How does a small helical protein hold on to a surface that is part charge, part grease and part bare backbone? Our target, a DUF1993 domain-containing protein from Paraburkholderia panacisoli, poses that problem: its site mixes arginines and aspartates with phenylalanines and a glycine-rich loop. Every structure and outcome here comes from a predictive model, and nothing has been measured at the bench.

Our target: MVFSLYDVSIPVMIRGLGIMSQYFEQASAFAAENNINPTVLVEARLAPDMLPLAGQVQRASDNAKGAIERLTGREMPSFPDNETTFADLQDRIKKTISLLEAVKPDEIKDSEDLHVEMRFGGVDNVLRRDTYALTFLLPSFFFHVTTMHNILRHNGLKIGKVDYIGALTRVEA

Our starting minibinder: SFEDLTVPELIQELIDLVAKIEARGGSEVDEQMDAAQLAKLLRQRMEEEDYLALIEKHAKNHV

Predicted complex (target, then binder):
């Protein structure tokens, strides 16, 4: 079996956004049970120079949208970074999932002659699409998913690695 | 290359980048990585108190 760029990008990010959506369901229940203002969690950060919970969701969303643009050539809508509630952030997650779901597998070509251009550190960089997907995109996307997990865990949610991994798709015996 | 810039030049690059992002109402992934790289270099080259004050004042939601 050979994996396409589609297989390692689009459904993988849909799954990761789904985990973040489940985390907001758990965070909402946790806040209600403990009489915590949800704004405390939305604005929580692990360090003064790290983005708050809202920013982690916004950056994961931006990585997914950027991947669609770079891998398909489509222009994606801009999402302002103005979310202040769990509901706002859930809406951004759902919109991002919808954009990913609209991508068809044949829109992402596996050709070695197709590259990704990225500006980084003030210079232009040209990457192979597989290098982009495997060494930048997925690590960057899951950095933000994991940071969201850790912000919530640090603030008292009873979540762990199993919640981050999510349900496995099993081969039936 | 950001690595070739002085601390005052890095600070100005960060302030200019944040102003551009805020005027547009959102950032591109490349801009997010540039902000992260600028913050890294500044964190390494500034006294911690000065760096954190800079981030709080100019880049709190961008690094």
């Amino acid at each position: 079996m050979v994996f396409s760029l589609y297989d390692v990008s689009i459904p993988v990010m849909i799954r990761g956004l789904g985990i973040m959506s489940q985390y907001f369901e758990q965070a909402s229940a946790f806040a209600a049970e403990n009489n915590i203002n949800p704004t405390v969690l939305v604005e929580a950060r692990l360090a003064p120079d790290m983005l708050p919970l809202a920013g982690q969701v916004q950056r994961a969303s931006d990585n997914a949208k950027g991947a669609i643009e770079r891998l398909t050539g489509r222009e994606m809508p801009s999402f302002p970074d103005n979310e202040t509630t769990f509901a706002d952030l859930q809406d951004r997650i759902k919109k991002t999932i919808s954009l990913l779901e609209a991508v068809k597998p044949d829109e992402i070509k596996d050709s070695e002659d197709l590259h990704v251009e990225m500006r980084f550190g003030g210079v232009d960089n040209v990457l192979r699409r597989d290098t982009y997907a495997l060494t930048f995109l997925l690590p960057s996307f899951f950095f933000h998913v994991t940071t969201m997990h850790n912000i919530l865990r640090h603030n008292g949610l009873k979540i762990g690695k199993v919640d981050y991994i999510g349900a496995l798709t099993r081969v039936e015996a | 290359s950001f690595e070739d810039l002085t601390v005052p030049e890095l600070i100005q690059e960060l302030i200019d980048l944040v102003a551009k992002i805020e005027a547009r109402g959102g950032s591109e992934v490349d801009e997010q990585m540039d902000a992260a790289q600028l913050a890294k270099l500044l964190r390494q080259r500034m006294e911690e108190e000065d760096y954190l004050a800079l981030i709080e004042k100019h880049a709190k939601n961008h690094v």

Mutations are always in the binder, and each round is compared with the parent, the best design so far.

## Round 1: positions 29 and 61

We begin with V29->I and N61->Q, which underperform in silico. In the parent, V29 on helix 2 rests against target D62 and F136, while N61 in the tail hydrogen-bonds to target R45. Each mutation adds just one carbon, yet the variant cannot be placed reliably, so the cause stays open.

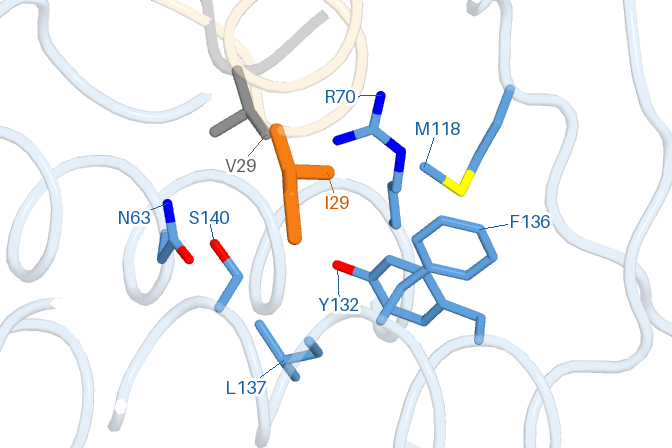
V29->I near target N63, R70 and F136, with the old side chain gray, the new one orange and target residues blue. These views use one predicted model apiece and draw its polar contacts as dashes; the text goes by what most predictions agree on, which may be fewer bonds.

## Round 2: positions 34 and 51

D34->Y with Y51->K is predicted to be severely damaging. D34 on helix 2 hydrogen-bonds to the backbone of target G121, and Y51 on helix 3 both touches and hydrogen-bonds to target D49. No trustworthy complex emerges, and either change could be responsible.

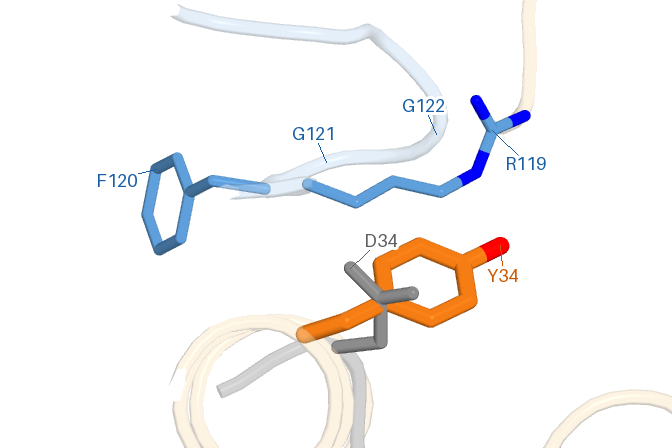
D34->Y, laid onto the parent's pose, beside target R119 through G122.

## Round 3: positions 29 and 43

Next come V29->D and R43->H, and the variant underperforms in silico. D29 gains a salt bridge to target R70 and still meets F136, but helix 2's R43 gives up its bridge to target D49, which histidine only grazes. Binder M33 also loses target F120. The new ion pair apparently cannot cover those losses.

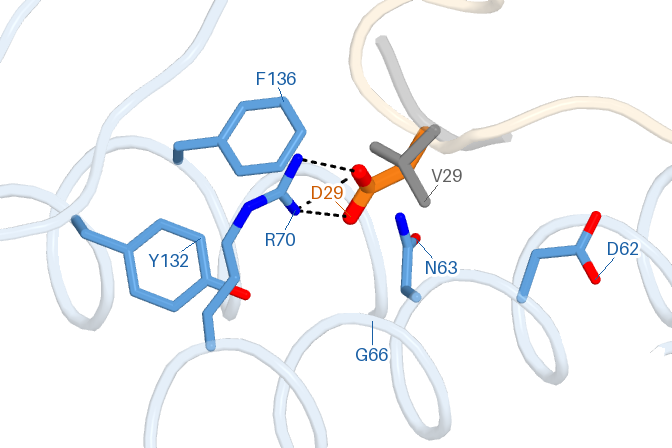
V29->D among target D62, R70 and F136.

## Round 4: positions 26 and 40

G26->S and K40->A are predicted to be advantageous, and both enter the parent. Loop residue G26 only brushes target D81, whereas serine offers a hydroxyl that hydrogen-bonds to target S78. Position 40 has no lasting contact either way. The new bond is a plausible explanation, though an indirect effect of alanine remains possible.

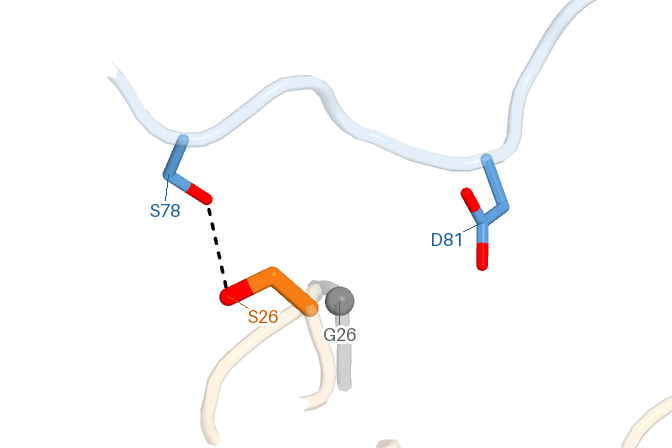
G26->S with target S78 and D81.

## Round 5: positions 33, 52 and 60

M33->L, L52->E and K60->E together underperform badly in silico. The parent's M33, on helix 2, lies against target F120 and F136, L52 skims target P48 and D49, and K60's backbone hydrogen-bonds to target R45. Glutamate near D49 might be repelled, but without a dependable pose that is conjecture.

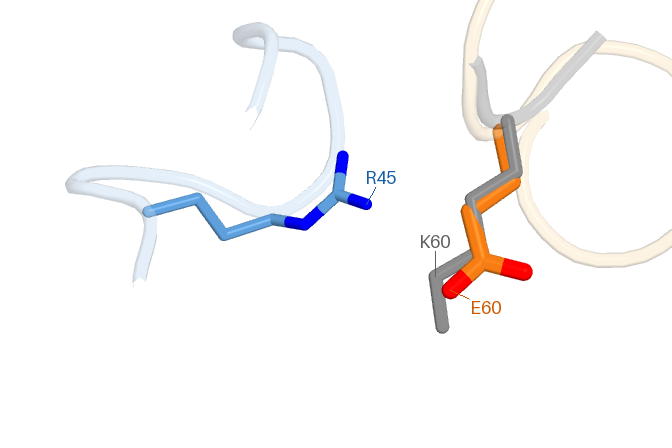
K60->E next to target R45.

## Round 6: positions 5 and 34

For L5->M with D34->S, the prediction is tolerance without gain, so the parent stays. Position 5 makes no persistent contact. In this parent D34 forms a salt bridge with target R119, which serine hardly reaches, suggesting the bridge is dispensable.

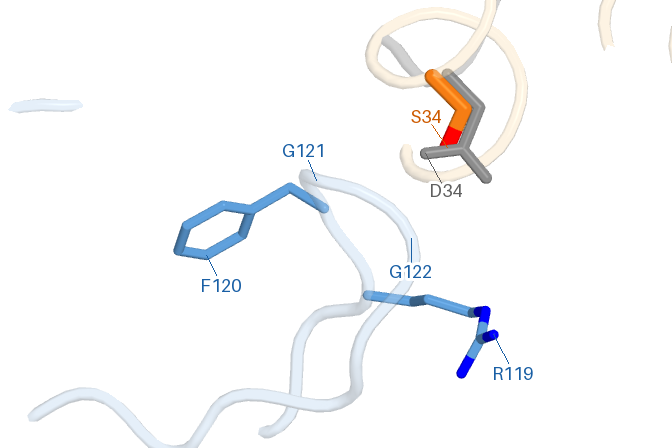
D34->S beside target R119 through G122.

## Round 7: positions 27 and 55

S27->H and I55->L are predicted to be highly damaging. Loop residue S27 is only loosely near target R59, D62 and D81, while histidine hydrogen-bonds to R59 and D81. On helix 3, leucine keeps isoleucine's contact with target D49. The interface looks richer, so the contacts do not explain the drop.

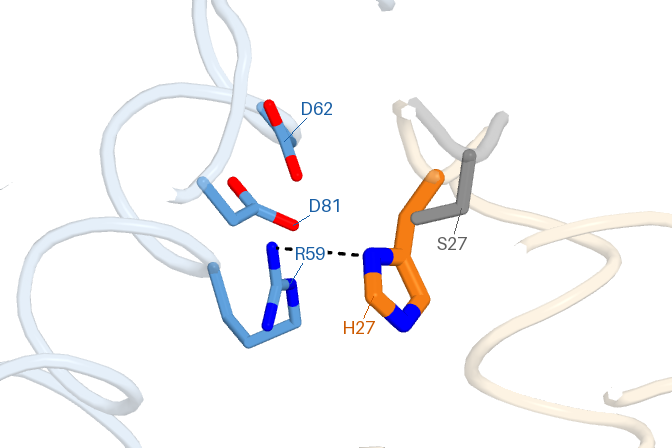
S27->H among target R59, D62 and D81.

## Round 8: positions 2 and 30

With F2->T and D30->M, the design underperforms by a wide margin in silico. F2 covers target G121 and G122 and pairs backbones with G121. D30, on helix 2, forms a salt bridge with target R70 and hydrogen-bonds to the R119 backbone. Methionine can replace neither of those bonds, a likely cost, although the variant's placement is uncertain.

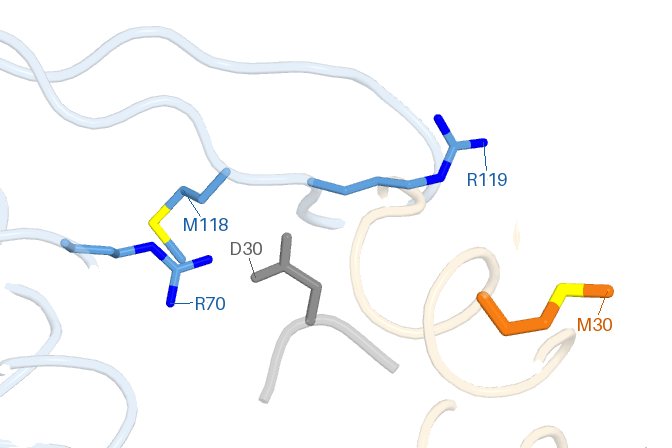
D30->M, laid onto the parent's pose, with target R70, M118 and R119.

## Round 9: positions 2, 52 and 60

The trio F2->W, L52->A and K60->I is predicted to be damaging. Tryptophan still covers target G121 and G122 but lacks the backbone hydrogen bond, and A52 loses a faint contact. Both I60 and binder N61 let go of target R45. These losses may outweigh a new backbone bond between binder G25 and target D81.

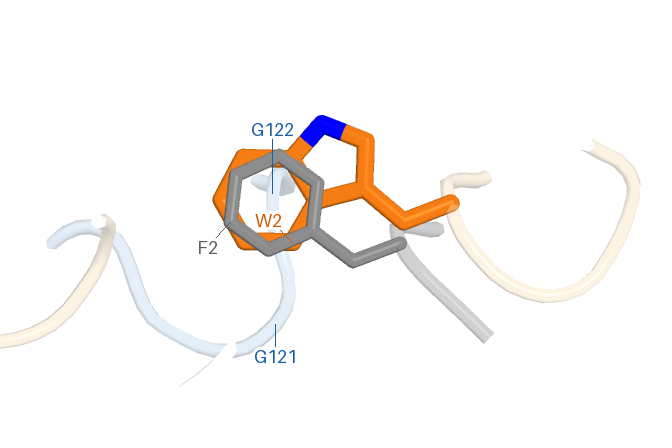
F2->W against target G121 and G122.

## Round 10: positions 26 and 33

Two tryptophans, S26->W and M33->W, are predicted to be tolerated, leaving the parent in place. W26 trades the hydrogen bond to target S78 for simple contact. W33 meets target F120 and F136 as methionine does, while binder Q37 loses F120. This aromatic patch seems to have room for a large ring.

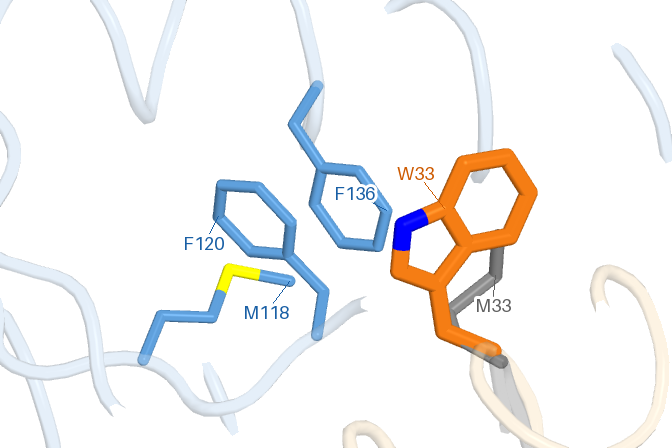
M33->W with target M118, F120 and F136.

## Round 11: positions 34 and 51

D34->N plus Y51->K underperforms heavily in silico. N34 exchanges the salt bridge to target R119 for hydrogen bonds to the R119 and G121 backbone. K51, despite its complementary charge, fails to hold target D49, and the binder shifts. Y51->K also features in round 2, which makes losing tyrosine the leading suspect.

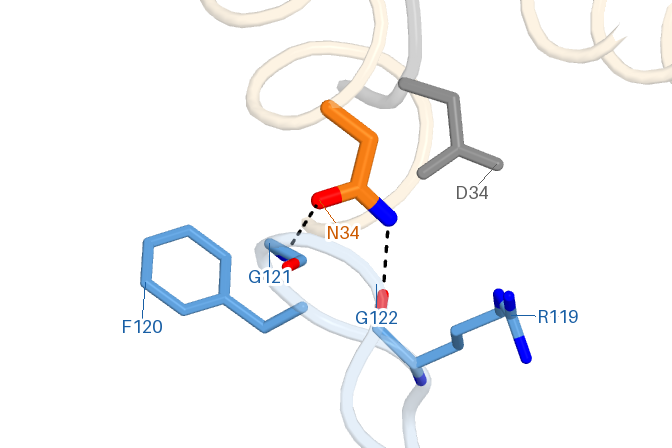
D34->N beside target R119 through G122.

## Round 12: positions 37, 43 and 55

Prediction marks Q37->N, R43->W and I55->D as very damaging. The parent's Q37, on helix 2, leans on target F120, while R43 and I55 both engage target D49. No credible pose is found, but removing a positive partner of D49 and adding a negative neighbour could well be unfavorable.

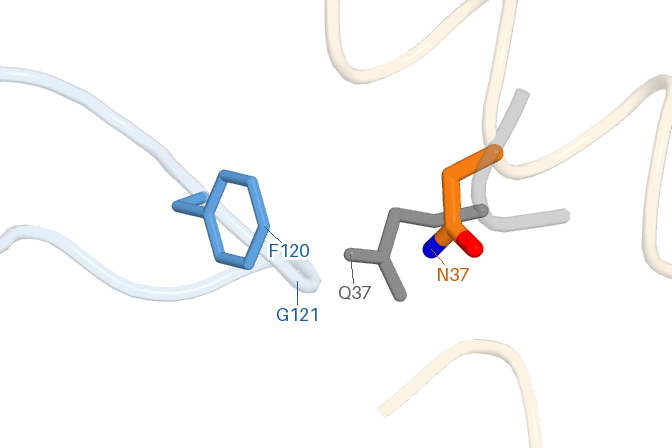
Q37->N, laid onto the parent's pose, near target F120 and G121.

## Round 13: positions 34 and 37

D34->S with Q37->I outperforms the parent in silico, and both carry forward. S34 gives up the bridge to target R119, instead touching F120 and hydrogen-bonding to the G121 backbone. I37 keeps the F120 contact with a fully nonpolar side chain. Since serine brings no gain alongside L5->M in round 6, the benefit probably comes from isoleucine or the pairing.

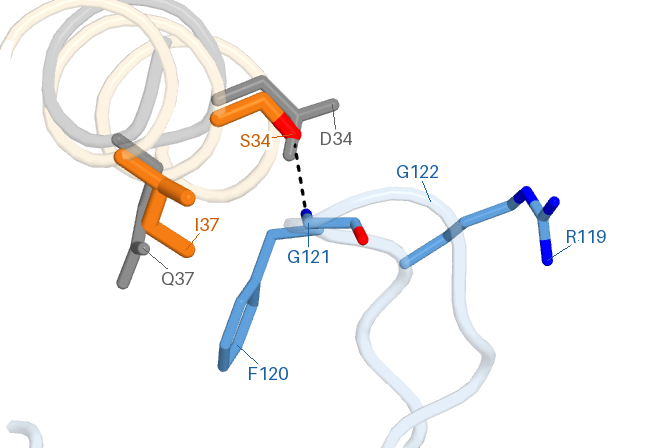
D34->S and Q37->I beside target R119 through G122.

## Round 14: positions 28, 30 and 33

E28->R, D30->E and M33->Q are predicted to do major damage. Loop residue E28 sits near like-charged target E69, so arginine might seem attractive. However, glutamate lengthens the side chain that bridges to target R70, and glutamine brings polarity to target F120 and F136. The pose is too uncertain to separate these effects.

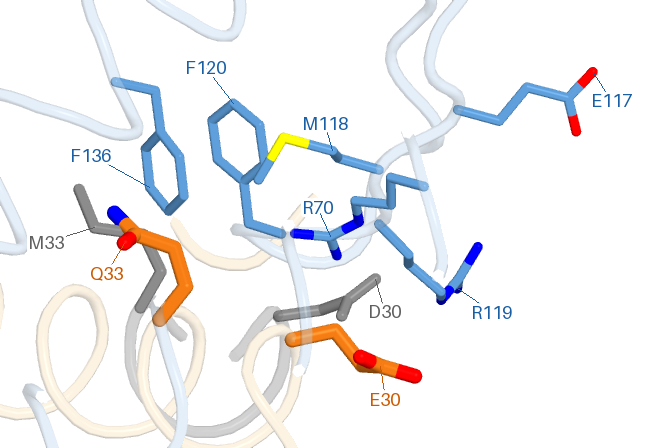
D30->E and M33->Q with target R70, R119, F120 and F136.

## Round 15: positions 21, 28 and 48

The combination I21->S, E28->N and E48->P outperforms in silico and becomes the parent. None of the new residues contacts the target steadily. N28 removes the negative charge near target E69, which may relieve repulsion. S21 in helix 1 and P48 in helix 3 could act through the binder's own fold.

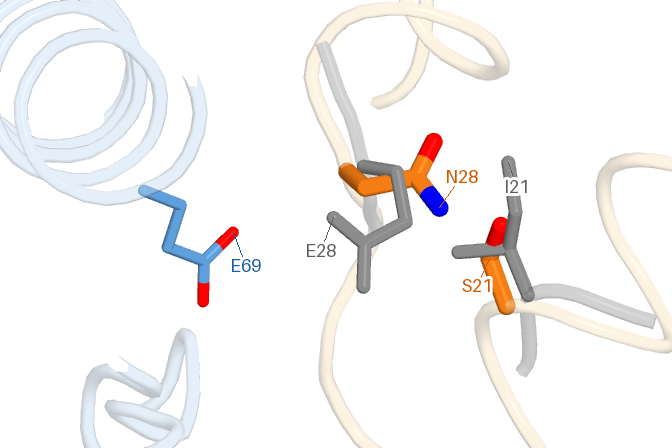
E28->N and I21->S, with target E69.

## Round 16: positions 30 and 52

D30->Y with L52->M is predicted to be strongly damaging. M52 touches target D49 just as leucine does. Y30 lies against target R70, M118 and F120 and hydrogen-bonds to R70, but the salt bridge and the bond to the R119 backbone disappear. With rounds 8 and 14, this suggests that aspartate's charge and short reach both matter.

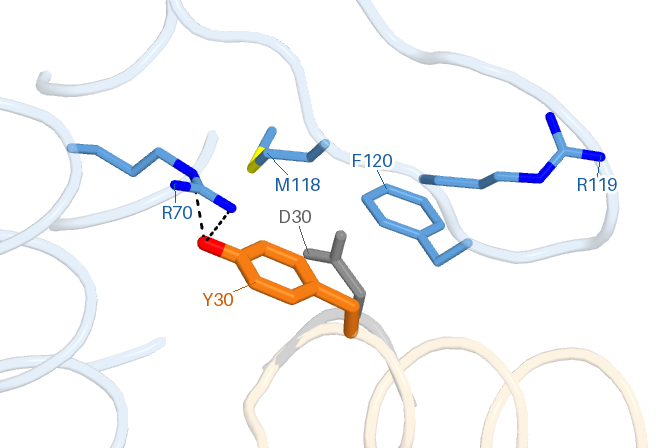
D30->Y among target R70, M118, R119 and F120.

## Round 17: positions 33, 60 and 62

M33->Y, K60->L and H62->R come out level in silico, and the parent stands. Y33 keeps target F120 and F136, and position 62 stays peripheral. L60 releases target R45, while binder N61 moves from R45 to target P48 and D49. The tail seems able to settle in different ways.

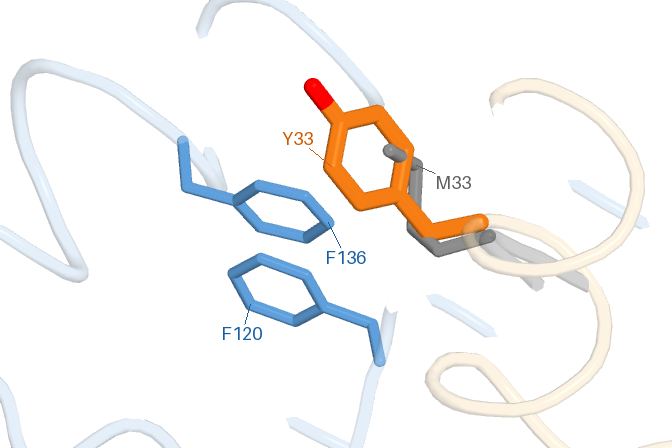
M33->Y with target F120 and F136.

## The resulting design

The best design is the round 15 variant, carrying I21->S, G26->S, E28->N, D34->S, Q37->I, K40->A and E48->P. It far outperforms the start in silico, with a confidently modelled interface.

Its sequence: SFEDLTVPELIQELIDLVAKSEARGSSNVDEQMSAAILAALLRQRMEPEDYLALIEKHAKNHV

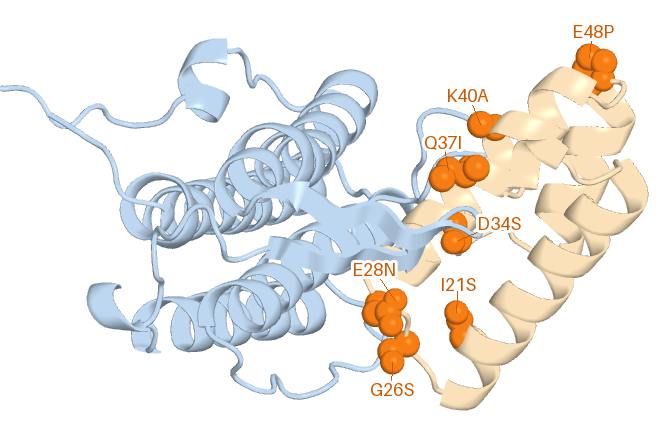
The final complex, with the target pale blue, the binder pale orange and side chains that differ from the start as orange spheres.

## What this target wants

Because the mutations come in groups, these preferences are inferences. The predictions favor an interface centred on binder helix 2, with aspartate at 30 facing target R70 and the R119 backbone, valine at 29 against F136, and Q32 hydrogen-bonding to D62. Around target F120 they favor methionine or an aromatic at 33, serine at 34 and isoleucine at 37.

On the flanks, they favor binder F2 over target G121 and G122, with R43, Y51 and I55 gathered around target D49. Serine at 26 suits target S78, and a neutral residue at 28 suits the neighbourhood of target E69. The tail's hold on target R45 looks more negotiable.

The predictions argue against replacing binder D30, R43 or Y51, making position 33 polar, or putting acids beside target D49. They also warn against trusting an extra hydrogen bond or a conservative swap, since variants with each can underperform.